The starting design is a 68-residue minibinder that sits against a Roadblock/LAMTOR2 domain-containing protein from Panagrolaimidae. All structures and outcomes here are computed, not measured, so every verdict on binding is a prediction.

Target: MLKTRAVEQYLEQAITSGILGVFLFNNDGLPVARTGQMASSATVYGALMTNIWESFEQQGIREDLQSVVLQNTEGTVMVIKIHQMLLAVVADNSVTQGVLRAKVMALANHLMEPLGML

Starting design: DLSGFNIKITVDVDEDDGGDMTITFLVQKKGTDKAVRINITSKRPLTDEFLKGAALPVIESLAAYLNQ

Structure prediction before any mutation:
């Protein structure tokens, strides 16, 4: 059984140079875990990313969406789906998209089994 | 109302990498520096009808995001 605090401690290990936040959203777009200096923005990103993801998936495409990347003046956010949850990693603009993608995929690989037990 | 936004949508298909489709939305609030770029990657090409059905809700979500 996975506890929110254990997940957040796990996500905190991904907070390295240039990584501003790591969030996990449930199927309703609500943060079930959030960490990093941008944790206060998790609810906004959760609502936005869930709306985008649902706009594509609910129209007859169940597993085709791989990733969503948002860029603005604050940085870059990459989002992928793990089971029925969304994993989001926020990086400042000093982090290349290739490095961000690698970080997201590595974190997802670590989380795949623990989150599958929910 | 989307009249206050500049909106650009592009689609790219990488046929050499398994046919992944990337849809890019660029939305800017007119008269401001507020803008957002979203790249959405799909494992397979989405139909034109699906894209038409999904594009407006995405644009509306991005506009709401920029208005906050």
């Amino acid at each position: 059984m996975l506890k929110t605090r254990a997940v957040e401690q796990y996500l905190e290990q991904a907070i390295t140079s240039g990584i501003l936040g790591v969030f996990l959203f449930n199927n309703d777009g609500l943060p079930v875990a959030r960490t990093g200096q941008m944790a206060s923005s998790a609810t906004v990103y959760g609502a936005l990313m869930t709306n985008i993801w649902e706009s594509f998936e609910q129209q007859g495409i169940r597993e085709d969406l791989q990733s969503v990347v948002l860029q603005n003046t604050e940085g870059t956010v990459m989002v992928i789906k793990i089971h029925q949850m969304l994993l989001a990693v926020v990086a400042d603009n000093s982090v290349t998209q290739g490095v961000l993608r690698a970080k997201v995929m590595a974190l997802a690989n670590h989380l795949m089994e623990p989150l599958g037990m929910l | 109302d989307l009249s206050g936004f500049n909106i650009k949508i592009t689609v790219d298909v990488d046929e050499d990498d398994g046919g992944d489709m990337t849809i890019t939305f660029l939305v800017q609030k007119k008269g401001t520096d507020k803008a957002v770029r979203i790249n959405i990657t799909s494992k397979r090409p989405l139909t034109d009808e699906f894209l038409k059905g999904a594009a407006l809700p995405v644009i509306e979500s991005l506009a709401a995001y920029l208005n906050q």

The binder's third strand pairs with a target strand through backbone hydrogen bonds from binder Arg37, Asn39 and Thr41. Binder Ile23, Ile40, Leu46, Phe50, Ala54 and Val58 surround target Phe56, while binder Tyr65 rests on target Val44 and Leu48.

## Candidate 1

Q: What does Ala35→His do?

A: Predicted binding stays about level. This third-strand position only grazes target Gln71 and Asn72, and histidine adds just a faint touch on target Thr73. The start remains the running best.

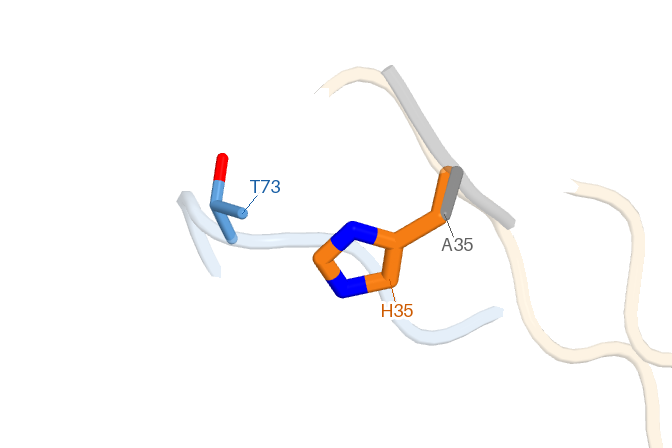
Ala35→His near target Thr73, with the old side chain gray, the new one orange and the target blue. In every panel, a dashed line is a polar contact in that particular model; some don't hold up in repeat predictions, and the text doesn't count them.

## Candidate 2

Q: How does Lys43→His fare?

A: It is a comparable predicted binder and is not kept. Both loop residues lie against target Asp64 and Gln66 and bond to Asp64 through the backbone. New hydrogen bonds from binder His43 and Asp20 to Gln66 bring no evident benefit.

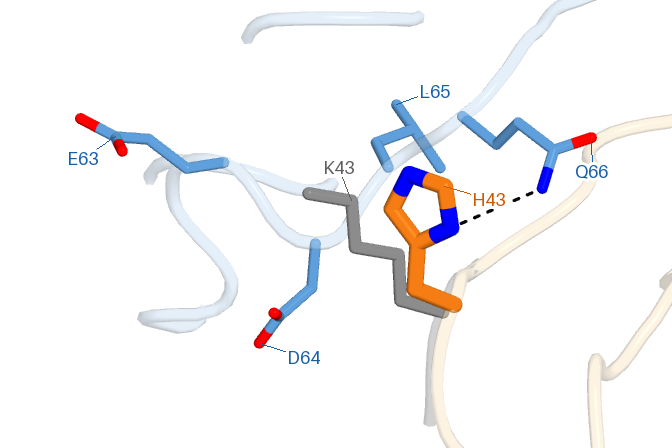
Lys43→His beside target Asp64 and Gln66.

## Candidate 3

Q: What follows from Asp20→Lys/Gln68→Asn?

A: The prediction hardly moves, so both are dropped. Lys20, on the second strand, hydrogen-bonds to target Gln66, and binder Arg37 settles against target Gln71. The binder's last residue loses its faint contact with target Val44.

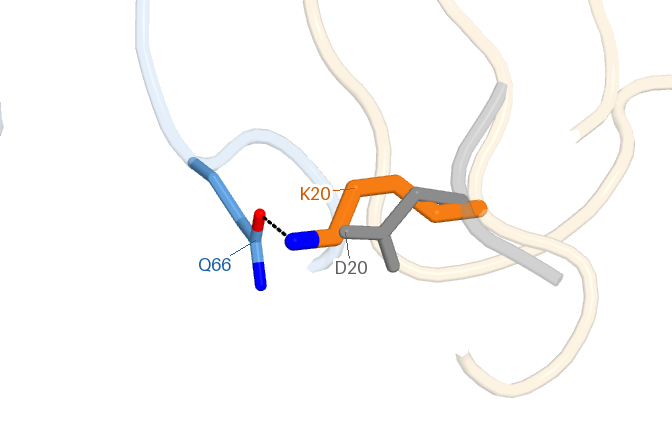
Asp20→Lys with target Gln66.

## Candidate 4

Q: Does Phe50→Tyr matter in the binder's helix?

A: It gives a similar predicted binder, and Phe50 stays. The ring still meets target Phe56 and Gln59, gaining a hydrogen bond to the Phe56 backbone but losing target Ile61. These changes may cancel.

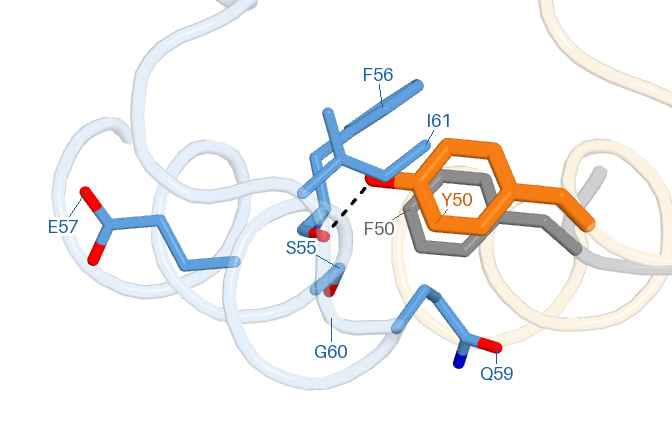
Phe50→Tyr among target Phe56, Gln59 and Ile61.

## Candidate 5

Q: What about Ala54→Ile/Tyr65→Leu, both in the helix?

A: This is a poorer predicted binder and is set aside. Leucine only skims target Val44 and Leu48 and cannot make tyrosine's hydrogen bond to target Asn72. Ile54 adds target Ser55, but binder Ile23 and Val58 come off target Phe56. Either swap could be responsible.

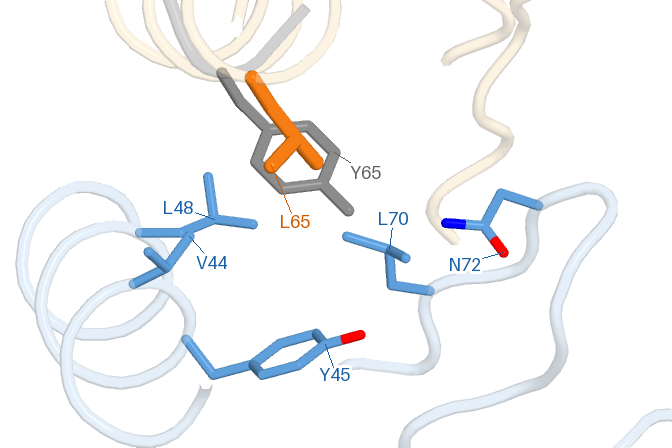
Tyr65→Leu near target Val44, Leu48 and Asn72.

## Candidate 6

Q: How does the pairing strand take Arg37→Thr/Ile38→Trp?

A: A far poorer predicted binder results, and neither swap is kept. Arg37 had a backbone bond to target Gln71, and Ile38 lay on target Leu70. The variant cannot be placed reliably, so crowding by tryptophan is only a guess.

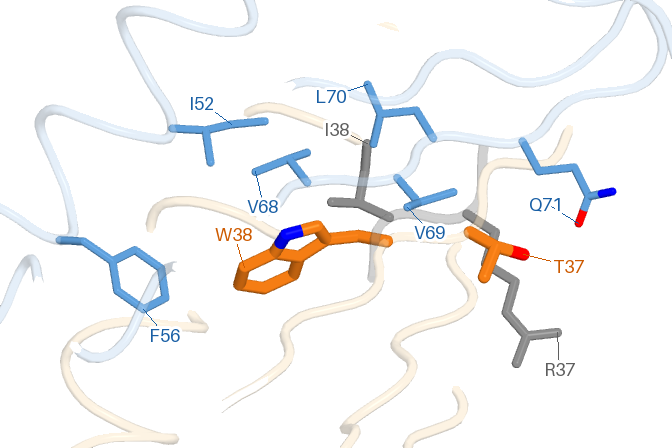
Arg37→Thr/Ile38→Trp with target Val68, Leu70 and Gln71.

## Candidate 7

Q: What comes of Val36→Ile/Ala54→Gln?

A: The pair makes a poorer predicted binder and is discarded. Strand position 36 keeps target Leu70. Gln54 meets target Ser55 and Gln59 instead of Phe56, which binder Val58 also loses, suggesting that a long polar residue disturbs the packing around that ring.

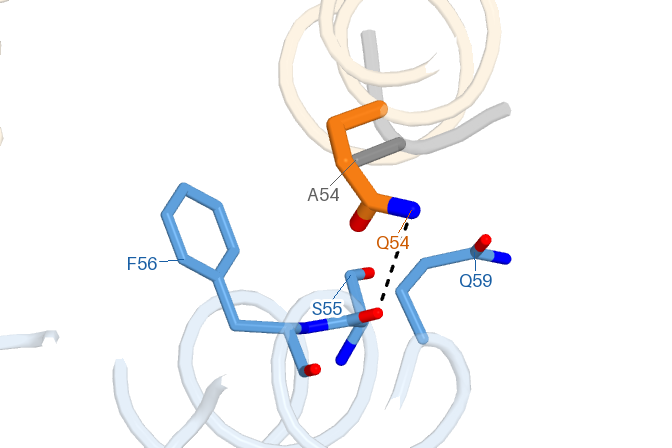
Ala54→Gln beside target Ser55, Phe56 and Gln59.

## Candidate 8

Q: Where does Ile23→Val/Ile40→Val rank?

A: It is a better predicted binder and becomes the running best. Each strand residue sheds a carbon yet still touches target Phe56, though position 40 gives up target Ile52. Binder Phe25 now reaches Phe56, perhaps because the smaller pair leaves it room.

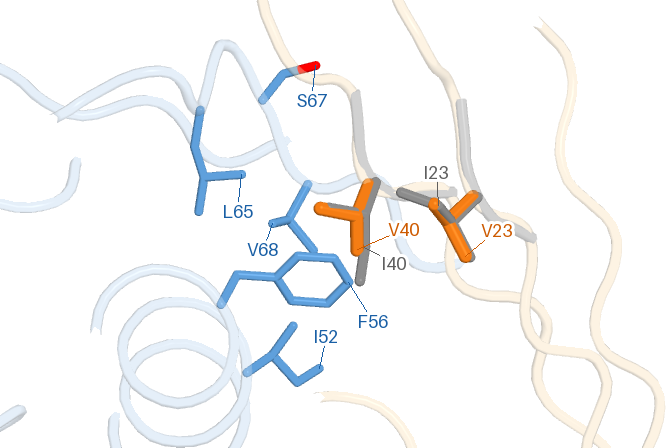
Ile23→Val/Ile40→Val with target Ile52, Phe56 and Val68.

## Candidate 9

Q: What is the effect of Phe25→Trp?

A: The design becomes a far poorer predicted binder, so Phe25 stays. Tryptophan still meets target Phe56 from the second strand, but binder Val23 no longer does. The larger ring probably crowds this cluster.

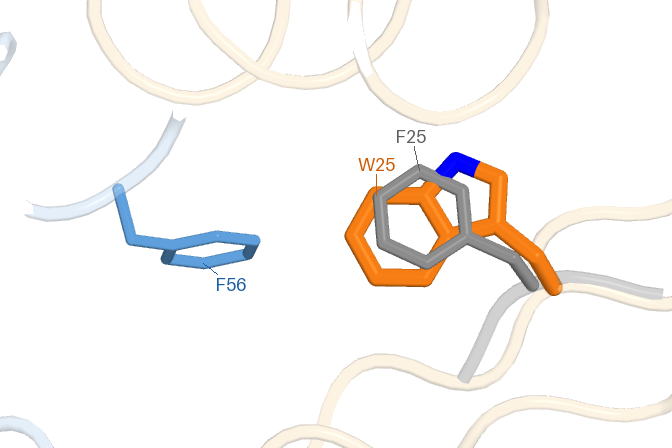
Phe25→Trp against target Phe56.

## Candidate 10

Q: How does Arg37→Met/Ala54→Gly compare?

A: It is a poorer predicted binder and goes no further. Met37 keeps the backbone bond to target Gln71 and adds packing there, but binder positions 54 and 23 lose target Phe56. Glycine lacks alanine's methyl and tends to loosen helices, a plausible cause that is not isolated here.

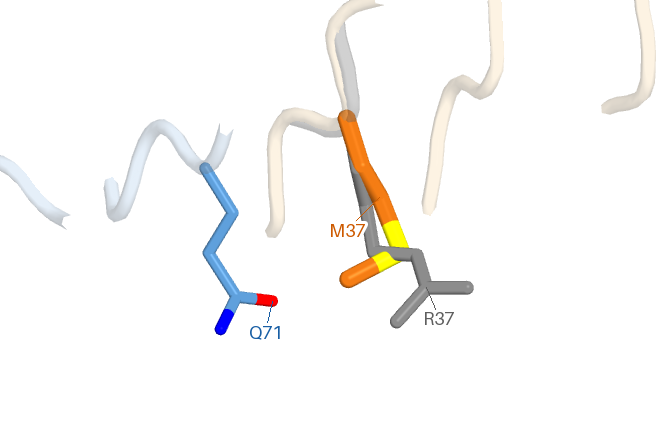
Arg37→Met beside target Gln71.

## Candidate 11

Q: What happens with Ile38→Leu?

A: The swap yields a better predicted binder, the new running best. Leucine holds target Ile52 and Leu70, as isoleucine does by this stage, and adds target Val68. Branching one carbon farther from the strand seems to fit this nonpolar patch, even though binder Val23 leaves target Phe56.

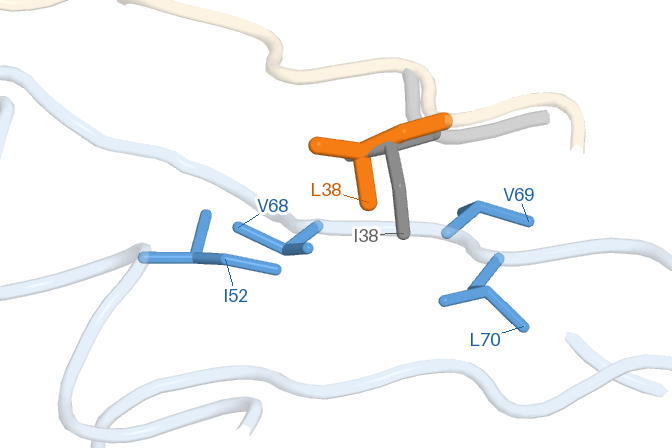
Ile38→Leu among target Ile52, Val68 and Leu70.

## Candidate 12

Q: Does Arg44→Ala change things?

A: Predicted binding is much the same, and Arg44 stays. The loop loses its salt bridge to target Asp64, but alanine touches both Asp64 and target Ile61, and binder Tyr65 gains target Leu70. The bridge may be worth little, or the packing may compensate.

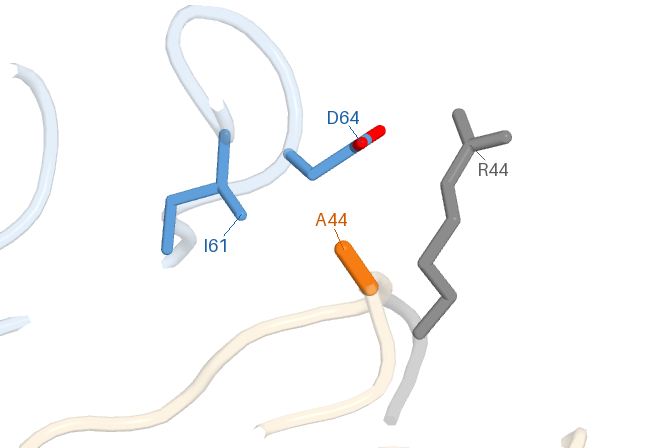
Arg44→Ala near target Ile61 and Asp64.

## Candidate 13

Q: And Arg44→Lys?

A: This is an equivalent predicted binder, leaving the running best unchanged. Lysine carries the same charge and preserves both the packing and the salt bridge with target Asp64.

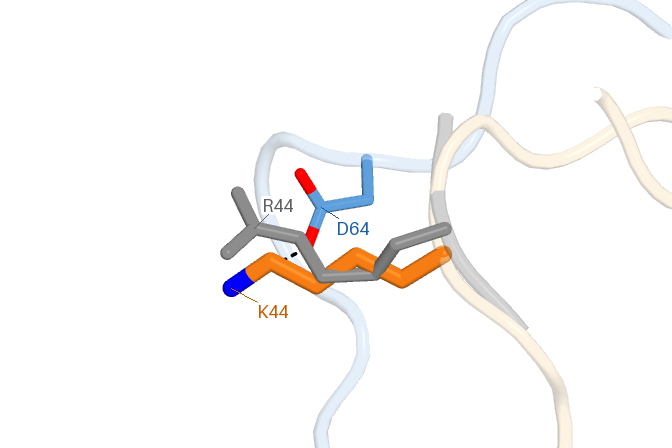
Arg44→Lys with target Asp64.

## Candidate 14

Q: What does Asn39→Glu/Gln68→Asn bring?

A: The prediction is roughly a tie, and neither is adopted. Position 39 bonds to target Val69 through its backbone, which glutamate does too. The binder's end again loses only a glancing contact with target Val44.

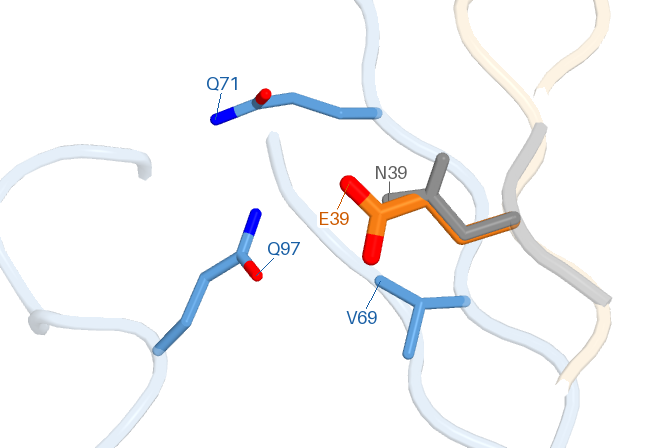
Asn39→Glu near target Val69, Gln71 and Gln97.

## Candidate 15

Q: How does Leu38→Arg/Ala54→Gln turn out?

A: It is a far poorer predicted binder and is dropped. No dependable bound structure emerges. Arginine would presumably bury a charge among target Ile52, Val68 and Leu70, while Gln54 may again disturb contact with target Phe56.

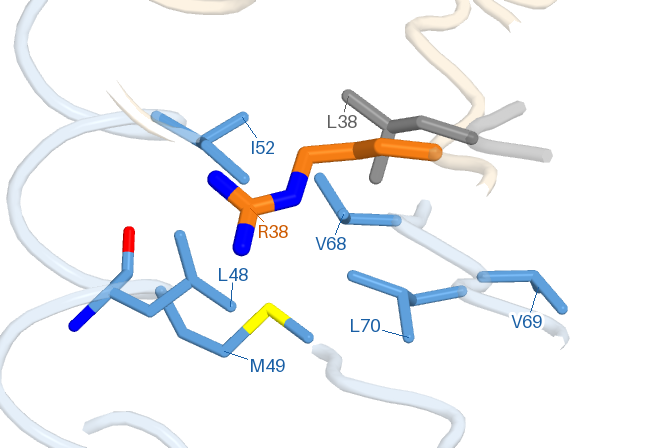
Leu38→Arg overlaid on the earlier design's pose, with target Ile52, Val68 and Leu70.

## Candidate 16

Q: What does the helix make of Ser61→Trp/Leu62→Asp?

A: The result is a far poorer predicted binder, and the running best stands. Ser61 lightly brushed target Leu48 and Asn51, and Leu62 brushed target Leu48, Ile52 and Leu70. Bulk or charge may be unwelcome by this greasy surface, but the variant's placement is too uncertain to tell.

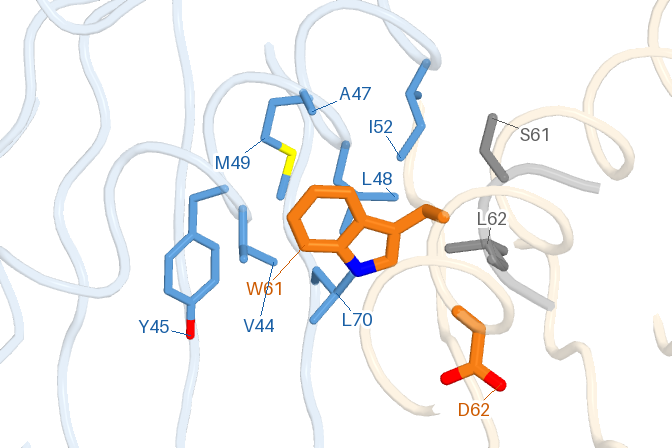
Ser61→Trp/Leu62→Asp overlaid on the earlier design's pose, with target Leu48, Ile52 and Leu70.

## Candidate 17

Q: Where does Val58→Ala/Tyr65→Ile land?

A: This pair gives a far poorer predicted binder and is not kept. Ala58 loses target Ile52. Ile65 touches target Leu48 and Leu70 but forfeits Val44 and the Asn72 hydrogen bond. Binder Leu38 and Leu46 also lose contacts, suggesting that shrinking both helix residues loosens the wider interface.

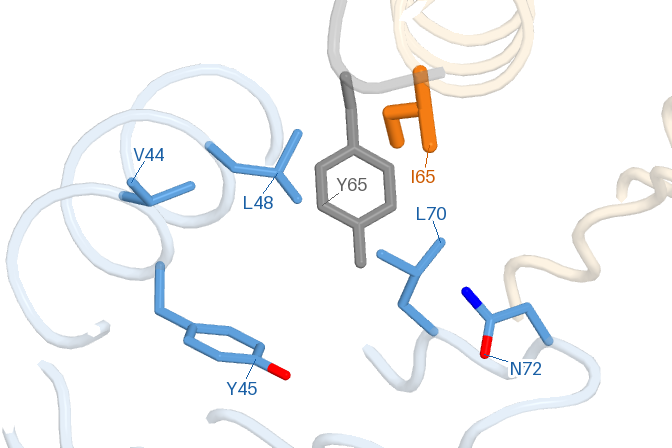
Tyr65→Ile among target Val44, Leu48, Leu70 and Asn72.

## Candidate 18

Q: What does Thr41→Ser do to the design?

A: It remains a similar predicted binder, and Thr41 stays. Serine keeps the backbone bonds to target Gln66 and Ser67. It loses threonine's packing against Gln66, apparently at little cost.

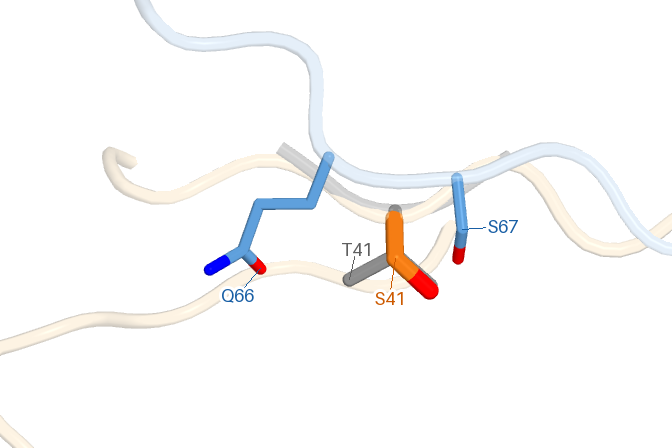
Thr41→Ser beside target Gln66 and Ser67.

## Candidate 19

Q: How does Phe50→Gln/Val58→Thr fare?

A: It is a better predicted binder and takes over as the running best. Gln50 gives up target Phe56 and Ile61 but stays against target Gln59 and hydrogen-bonds to its backbone. Thr58, shaped like valine, retains target Ile52 and Phe56. The new bond may explain the gain, though neither swap is tested alone.

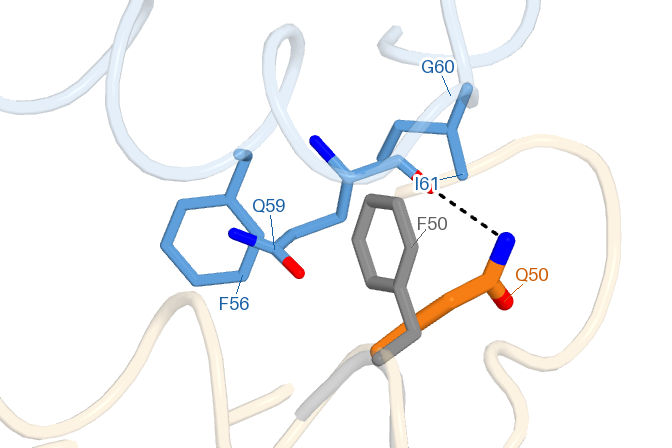
Phe50→Gln near target Phe56, Gln59 and Ile61.

## What the target favors

Candidate 19 is the overall best, carrying Ile23→Val/Ile38→Leu/Ile40→Val/Phe50→Gln/Val58→Thr. It is a far better predicted binder than the start, and its interface is modeled with confidence.

Final design: DLSGFNIKITVDVDEDDGGDMTVTFLVQKKGTDKAVRLNVTSKRPLTDEQLKGAALPTIESLAAYLNQ

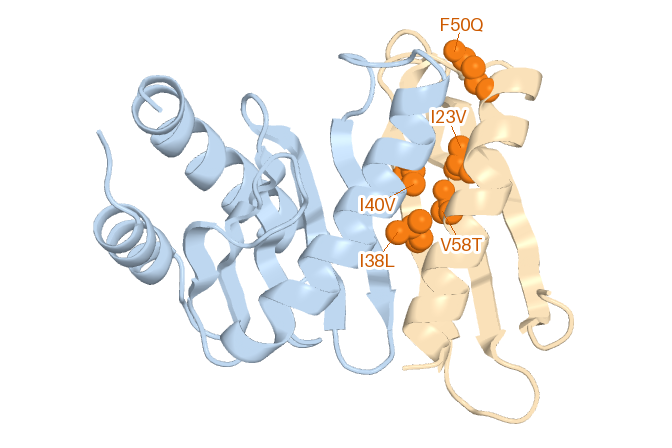
The final complex, with the target pale blue, the binder pale orange and side chains that differ from the start as orange spheres.

The predictions favor backbone pairing through binder positions 37, 39, 41 and 43, backed by closely fitted nonpolar side chains. These include leucine at 38 for target Ile52, Val68 and Leu70, and valines at 23 and 40 as a pair, with binder Phe25, Val40, Leu46 and Ala54 around target Phe56.

Along the binder's helix, they favor Gln50 together with Thr58, and a tyrosine at 65 that covers target Val44, Leu48 and Leu70 while bonding to Asn72. The swaps tried at binder positions 20, 35, 39, 41, 43, 44 and 68 make little predicted difference.

Tryptophan at binder position 25 is the clearest thing to avoid. With less certainty, because these swaps come in pairs, the predictions also disfavor great bulk or charge at 38, Trp61 with Asp62, and replacing Ala54 or Tyr65.